The target is a putative HTH-type transcriptional regulator from Vibrionaceae.

Target sequence: MNSLTDRLKYIIGEQSIRSFASKVGVSETMIRKYLKGGVPGLDIAAKICLVGGISVHWFATGEGEIFTGDVVTGIDQVARQAITTIDSEEFVLVEGYHVTVDEMDNSEQNSAPVRRKLAFRKKWLEYRGLKPESLRIYFVKSYVEGGIISGGDSVMIDMSDASVSDGVLALKLNGNMLIRWVKVRVDGSVDVYTDINKEPDENVGADKLQNIEVLGRVVWLGKDFK

Starting minibinder sequence: NDDDSELEIIEAFMDAKGKDYLVRLEYQNGIIIVTVFLVDKDGSLSEIDRFPIPGVKRKDFDKYAIALFKAIFRELEKLN

Folding the sequences together gives this model.
């Protein structure tokens, strides 16, 4: 059974103490006191619970239902009304897969979606000329430093664009999944870059382009700045 | 494994009136935890709101997510 302090930490989550304190209507100092084991009075505990949509009983005891369904922002009511309409025209979900780049490809990680997806506005995809059914999200678990992608980043690839042409491509080479900047030279050979501002990692002759398996073109990058 | 205790995440990046936001939905044990972040110009995230949506069956999470993103996008457009 977790402590009152642990339950308060859960309610606050990753919010700043300033933001949370402002919503509750108390000082940051008071919230920090409660996080160090101070016990809020009943009136303050009620405000904390109201802001978090939390049962006062659960907050006080650790027992019973956690959430009351009461939310201060009112978004809950708007969301409930929107759900009854069942209108998916504005957003589309794109399936995600965990990958490890610059290492031997793990087919198990590429064979089924994970329990993480991204949503994009349909109009934004249409503006970009992207068809949702051709898109796939890769959540990068690890990556070699100095490249376009870091561990924790997400990339979206367009699998319908498997051409070897200028841009950022998701490639397979000798069983390894790579994400690289690619430039096609006038002679039809291809420069492959980890860092576009440095020398290419290698040049693939025009007669050897079939040795590059293109998984798709990278069309979006979500950086995870930890 | 289709256990209700397993965490499932759906996220949306949104542009509303020139500001970039990340909306994260975390489903676990019948509850969606909604977190709204402002994405700063350097890419760092600043949490601006967090609230639960209880009473959600896992099979309905995708439908809830789409409705929530629409509703949140509309509210974010009103902030300016």
């Amino acid at each position: 059974m977790n402590s009152l302090t642990d339950r308060l930490k859960y309610i606050i989550g990753e919010q700043s103490i300033r933001s949370f304190a402002s919503k509750v209507g108390v000082s940051e100092t008071m919230i920090r006191k409660y996080l160090k084991g101070g016990v809020p009075g009943l009136d303050i505990a009620a405000k904390i619970c109201l802001v978090g949509g939390i049962s006062v009983h659960w907050f006080a005891t650790g027992e019973g239902e956690i959430f009351t369904g009461d939310v201060v922002t009112g978004i809950d009511q708007v969301a409930r009304q929107a759900i009854t309409t069942i209108d998916s025209e504005e957003f589309v979900l794109v399936e995600g897969y965990h990958v490890t780049v610059d290492e031997m490809d793990n087919s198990e990680q590429n064979s089924a979606p994970v329990r993480r997806k991204l949503a994009f506005r349909k109009k934004w995809l249409e503006y970009r000329g992207l068809k949702p059914e051709s898109l796939r999200i890769y959540f990068v678990k690890s990556y070699v430093e100095g490249g376009i992608i870091s561990g924790g980043d997400s990339v979206m690839i367009d699998m319908s664009d498997a051409s070897v042409s200028d841009g950022v491509l998701a490639l397979k080479l000798n069983g390894n999944m790579l994400i690289r900047w690619v430039k096609v030279r006038v002679d039809g050979s291809v420069d492959v870059y980890t860092d576009i501002n440095k020398e290419p990692d290698e040049n693939v002759g025009a007669d050897k382009l079939q040795n590059i398996e293109v998984l798709g073109r990278v069309v979006w990058l979500g950086k995870d700045f930890k | 494994n289709d256990d209700d205790s397993e965490l499932e995440i759906i996220e949306a990046f949104m542009d509303a009136k020139g500001k970039d936001y990340l909306v994260r939905l975390e489903y676990q044990n019948g509850i969606i935890i909604v977190t709204v972040f402002l994405v700063d110009k350097d890419g760092s995230l600043s949490e601006i709101d967090r609230f639960p949506i209880p009473g959600v069956k896992r099979k309905d999470f995708d439908k809830y997510a789409i409705a929530l993103f629409k509703a949140i996008f509309r509210e974010l457009e009103k902030l300016n």

All structures and effects on binding described here are computed, so they are plausible estimates rather than measurements.

## Design 1: I10H+E11Q

The I10H+E11Q variant of the binder is predicted to lose affinity. Both swaps lie in the binder's first strand, which pairs with a target strand. Q11 keeps the backbone hydrogen bonds to target K117 and A119 but, being neutral, gives up the salt bridge to target R116. H10 rests against target L93 and K117, as the isoleucine does. The binder also shifts, separating its E6 from target R115. Lost charge pairing is a likely cause, though neither swap is tested alone here. The starting binder remains the parent sequence.

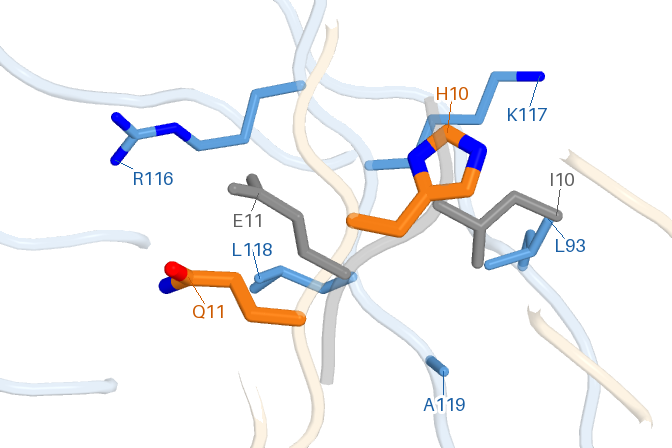
I10H and E11Q beside target L93 and R116 to A119, with old side chains in gray, new ones in orange and target residues in blue. Dashes in these pictures mark polar contacts in a single prediction; the text counts only contacts that most of the models share.

## Design 2: I31Y+G43I

Binding after I31Y+G43I is predicted to be about the same. In the third strand, I31 leans on target F67, whereas the tyrosine only grazes target I11 and Q15. In the fourth, I43 adds a side chain that reaches target K223 and F225, and a shift brings binder F51 against target D76 and A79. Gains and losses may cancel, and neither swap is kept.

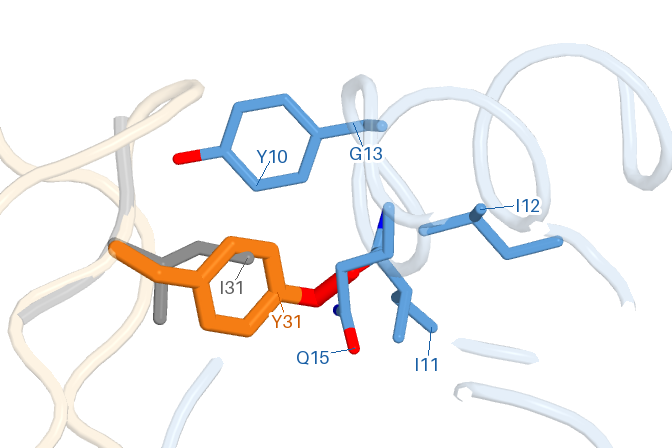
I31Y near target I11 and Q15, with the old binder overlaid on the new pose.

## Design 3: E6K+D42E+Y64V

Relative to the parent sequence, E6K+D42E+Y64V weakens the modelled association with the target. Loop residue E6 forms a salt bridge with target R115, while lysine, positive like the arginine, finds no lasting partner. Loop position 42 still just brushes target F225, and V64 in the helix retains the contact with target I83. The charge reversal is therefore the likeliest cause, although the smaller side chain at 64 could contribute. The parent sequence stands.

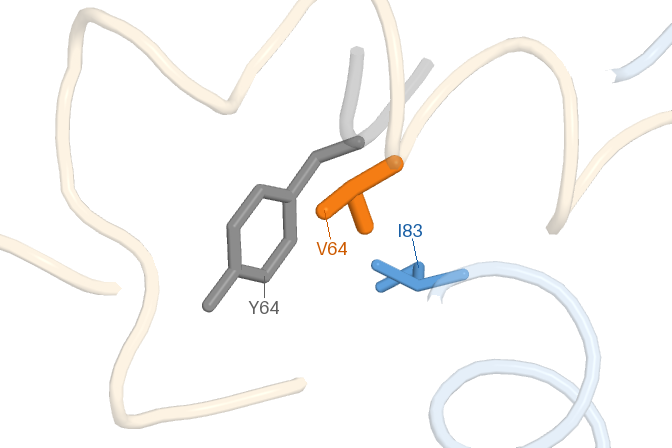
Y64V beside target I83.

## Design 4: I9Q+D42W

Within the binder, the I9Q+D42W change leaves predicted affinity roughly unaltered. Q9 preserves the first strand's backbone hydrogen bonds to target R115 and K117, still lies against target R116, and adds a hydrogen bond to it. Such a bond may gain little because it replaces bonds to water. Even tryptophan at loop position 42 only skims target F225. Both swaps are set aside.

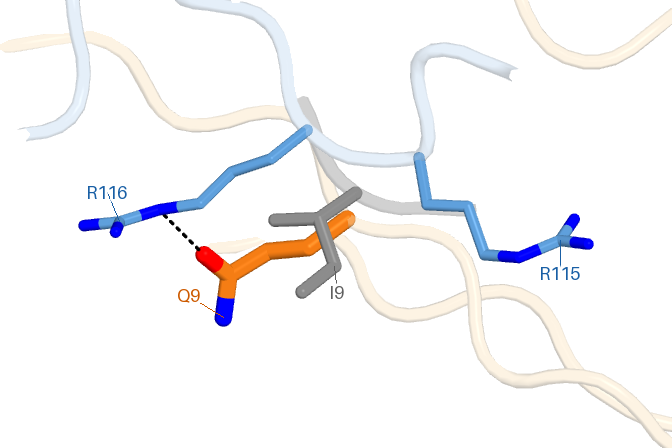
I9Q beside target R115 and R116.

## Design 5: D2Q+E11Q+M14Y

Should D2Q+E11Q+M14Y be adopted, the target is expected to be held more weakly. Q11 again forfeits the salt bridge to target R116. Further along the strand, M14 sits against target F91, a contact that Y14 does not keep. Q2, near the chain's start, gains a hydrogen bond to target R115, but the binder moves and its E6 loses that arginine. Both designs containing E11Q fare worse, which casts suspicion on that swap without isolating it. The parent sequence is unchanged.

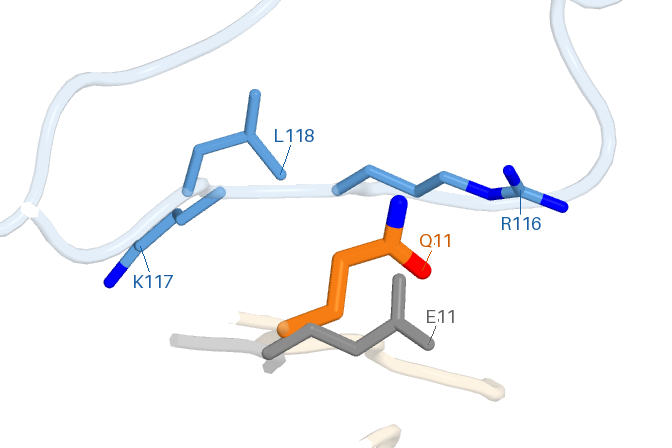
E11Q beside target R116, K117 and L118.

## Design 6: L7W+I66S+F69W

The L7W+I66S+F69W variant is predicted to lose a great deal of affinity. In the parent sequence, helix residue I66 covers target L93 and F69 covers target F91 and A119, while loop residue L7 hardly reaches target R115. The variant cannot be placed reliably on the target, so its contacts are unknown. Plausibly, serine removes hydrophobic packing and tryptophan crowds the same patch. None of the swaps is kept.

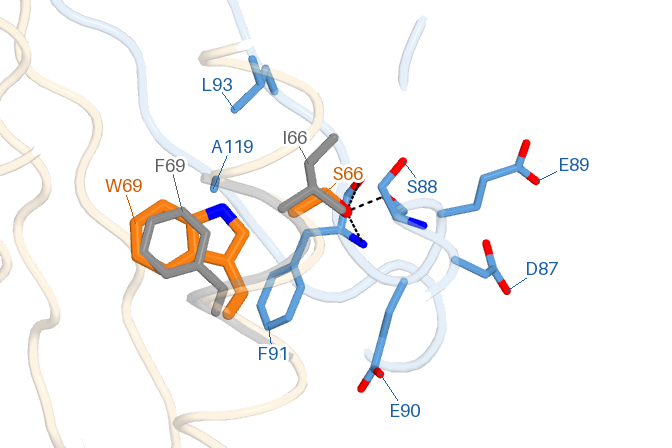
I66S and F69W with target residues including F91, L93 and A119.

## Design 7: E8D+I33T+K70S

Binding after E8D+I33T+K70S is predicted to be stronger. D8 maintains the first strand's salt bridge to target R115, while T33 in the third strand lets go of target F67. In the helix, K70S trades a salt bridge with target D87 for a hydrogen bond to target S88. The binder resettles, bringing its F51, K63 and L68 against target D76, I86 and I83, respectively. This broader packing may outweigh the losses, but no single swap can be credited. All three enter the parent sequence.

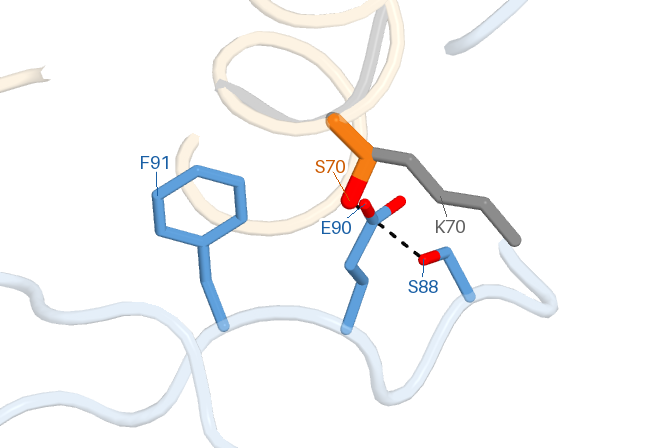
K70S near target S88, E90 and F91, with the old binder overlaid on the new pose.

## Design 8: F73L

Relative to the parent sequence, F73L strengthens the computed association. Leucine at this helix position touches target F91 and R121, just as phenylalanine does. The differences appear elsewhere: binder S70 gains a hydrogen bond to target E90, and binder P52 meets target F67. The smaller hydrophobic side chain may let the helix seat more comfortably. F73L is carried forward.

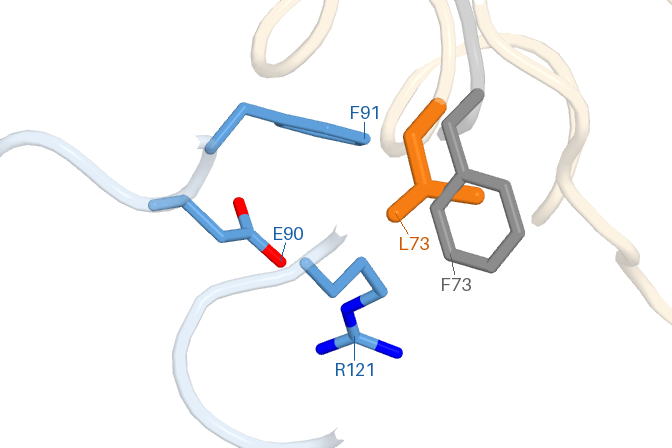
F73L beside target E90, F91 and R121.

## Design 9: G30Y+I66Y

Within the binder, the G30Y+I66Y change sharply decreases predicted affinity. Loop position 30 has no stable target contact with either residue. In the helix, Y66 keeps target F91 and L93 and also reaches target D87, but the binder is displaced, its R74 losing a salt bridge to target E90 and its P52 leaving target F67. Tyrosine may be too bulky here, or the loop may need the flexibility of glycine. Both swaps are dropped.

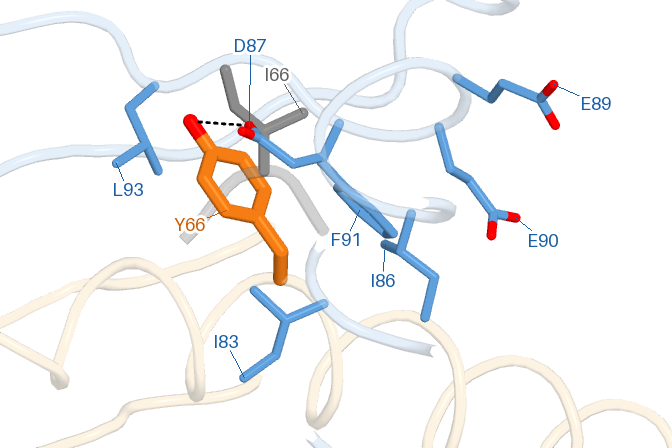
I66Y among target residues including D87, F91 and L93.

## Design 10: I31V+D49G+F69Y

Should I31V+D49G+F69Y be adopted, the target is expected to be held about equally tightly. Strand positions 31 and 49 make little or no target contact before or after. Although the binder shifts, Y69 lies on target F91 and A119 as F69 does, suggesting that this helix site has room for an added hydroxyl. The parent sequence stays as it is.

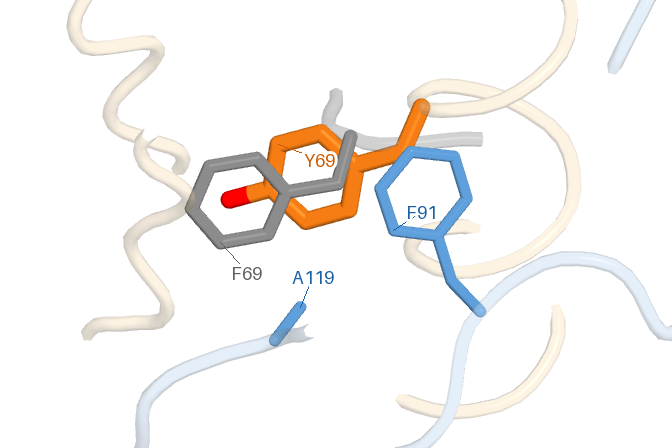
F69Y beside target F91 and A119.

## Design 11: I10L+E11A+D49A

The I10L+E11A+D49A variant suffers a large predicted loss of affinity. L10 preserves the contacts with target L93 and K117, and A49 gives up only marginal ones. A11 retains the backbone pairing but cannot form the salt bridge to target R116, and binder E6 slips from its packing against target R115. The missing acid at 11 is again suspect, though the contacts do not explain why this loss is so large. The swaps are discarded.

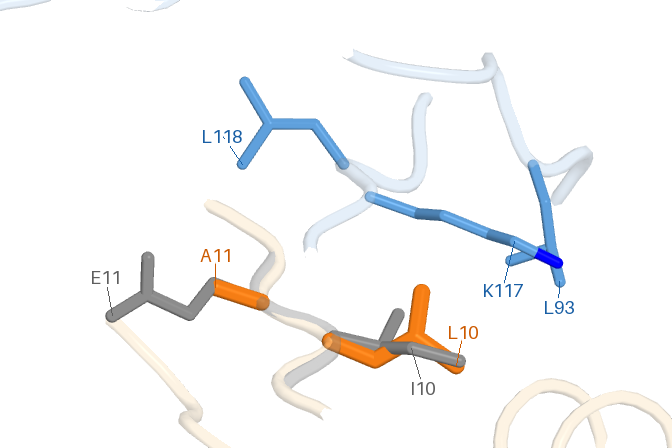
I10L and E11A near target L93, K117 and L118, with the old binder overlaid on the new pose.

## Design 12: K57R

Binding after K57R is computed to be essentially the same. The swap conserves positive charge at a loop position where neither residue engages the target steadily. Binder P52 loses contact with target F67, apparently at little cost. The parent sequence keeps K57.

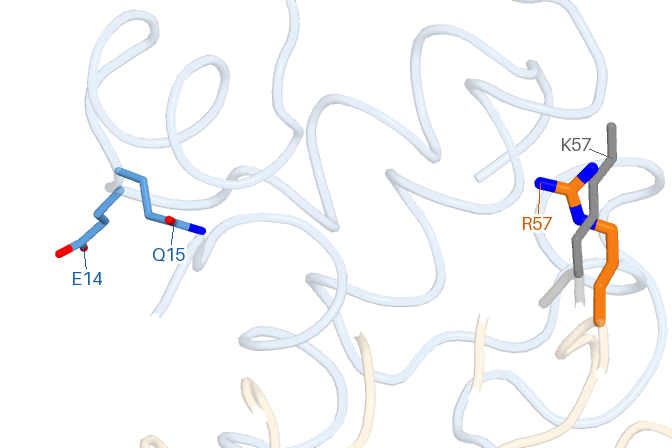
K57R with target E14 and Q15.

## Design 13: I48L+D49A

Relative to the parent sequence, I48L+D49A makes no clear difference to the predicted association. Both positions lie in the fourth strand. As the binder shifts, L48 comes just within reach of target V72, and A49 loses the aspartate's faint contacts with target T73, I75 and D76. This suggests that the loss in design 11 stems mainly from its first-strand swaps. Neither swap is carried forward.

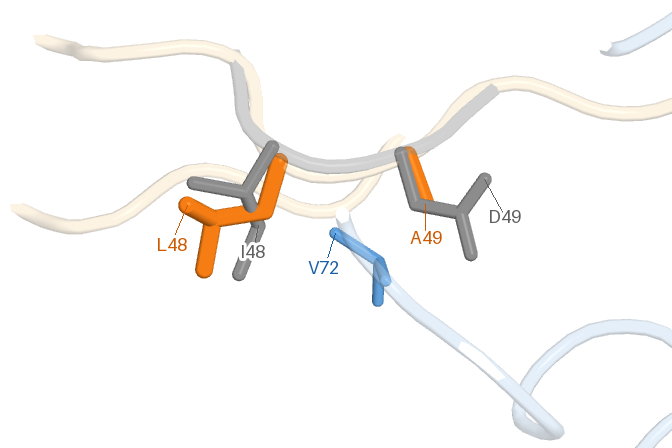
I48L and D49A near target V72, with the old binder overlaid on the new pose.

## Design 14: E11L

Within the binder, the E11L change decreases modelled affinity for the target. Leucine keeps the backbone hydrogen bonds and settles against target L118, but the salt bridge to target R116 disappears. In the shifted complex, binder F13 gains target F225 and binder A12 loses target A119. This swap isolates position 11. Since designs with glutamine, alanine and leucine there all fare worse, the negative charge is probably what matters. E11 stays.

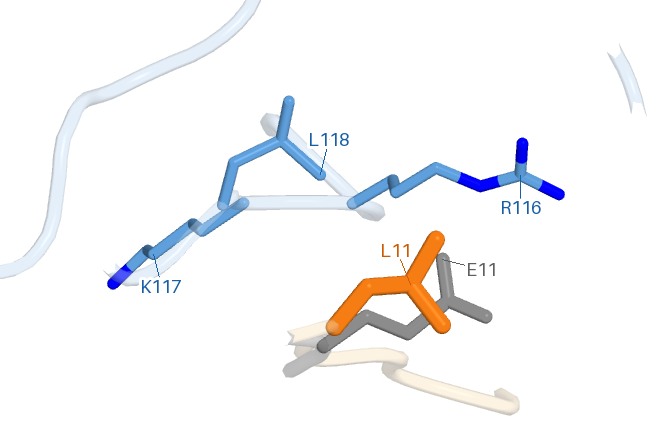
E11L beside target R116, K117 and L118.

## Design 15: I9T+R50K+Y64H

With I9T+R50K+Y64H adopted, the target is expected to be held more tightly. Threonine, a residue well suited to strands, keeps position 9 paired with the backbone of target R115 and K117, though packing against target R116 drops away in this model. K50 in the fourth strand makes a new, glancing contact with target G69. In the helix, H64 takes the tyrosine's place on target I83, and nearby A67 gains target I86. These modest changes single out no cause. All three swaps join the parent sequence.

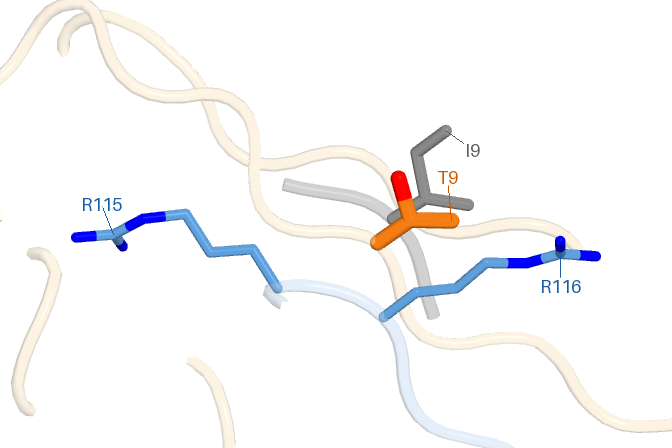
I9T beside target R115 and R116.

## Design 16: E75Y

The E75Y variant roughly keeps its predicted affinity. Near the end of the helix, E75 already lies against target I75 and V78, and tyrosine extends that contact to target G74. The extra aromatic surface seems to add little, and the parent sequence retains E75.

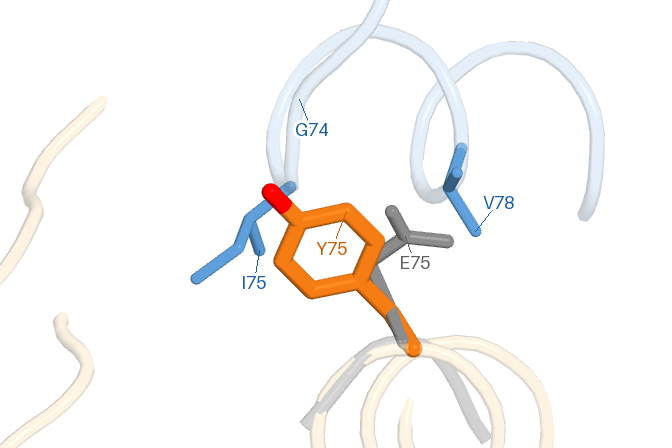
E75Y near target G74, I75 and V78, with the old binder overlaid on the new pose.

## Design 17: N29Y+P52G

Binding after N29Y+P52G is predicted to be stronger. Loop residue N29 scarcely reaches target K23, whereas Y29 nestles against target M1, K9 and Y10. In the fourth strand, P52G exchanges packing against target F67 for a backbone hydrogen bond to target R80. Binder L7 and Q28 also engage target E14, and binder I31 meets target M1, while binder E75 leaves target I75. A wider footprint near the target's N terminus may explain the gain, though the two swaps cannot be separated. Both are kept.

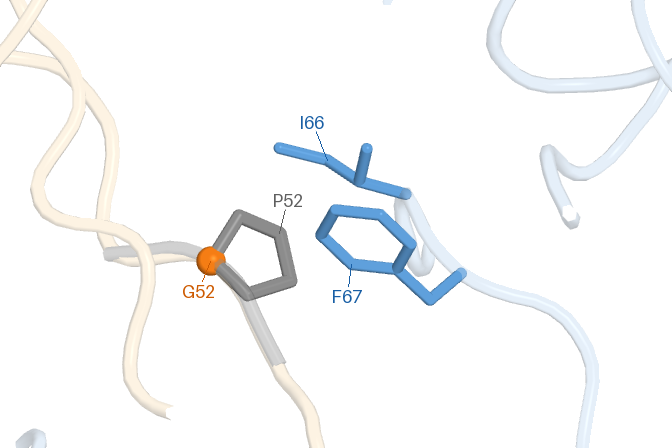
P52G near target I66 and F67, with the old binder overlaid on the new pose.

## What the predictions favor

Design 17 is the best overall and is predicted to bind far better than the starting binder. It carries E8D+I9T+N29Y+I33T+R50K+P52G+Y64H+K70S+F73L.

Final sequence: NDDDSELDTIEAFMDAKGKDYLVRLEYQYGIITVTVFLVDKDGSLSEIDKFGIPGVKRKDFDKHAIALFSAILRELEKLN

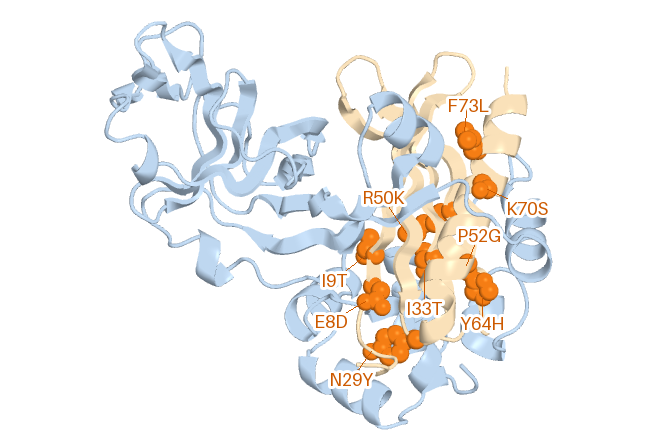
The final complex, with the target in pale blue, the binder in pale orange and side chains that differ from the start as orange spheres.

The predictions favor a binder strand that pairs with target R115 to A119 and meets the arginines there with acids. The evidence is clearest for binder E11 opposite target R116, while binder E6 and D8 pair with target R115. Position 9 works largely through its backbone and accepts polar side chains.

They also favor closely fitting hydrophobic residues over target F91, L93 and A119, supplied by binder I10, A12, M14, I66, F69 and L73. Leucine is preferred to phenylalanine at 73, and tyrosine appears tolerated at 69. Around this patch, binder D62 and R74 form salt bridges with target K117 and E90, and binder S70 hydrogen bonds to target S88 and E90. Hydrophobic binder residues F51, I53 and L68 cover the target helix from I75 to I83. An aromatic Y29 against the target's N-terminal region is favored in combination with G52.

The predictions argue against removing the acid at binder position 11. Less certainly, because these swaps come with others, they argue against a positive charge at 6 and against either a small polar or a large aromatic residue at 66. Swaps at the peripheral positions 42, 48, 49 and 57 show no predicted benefit.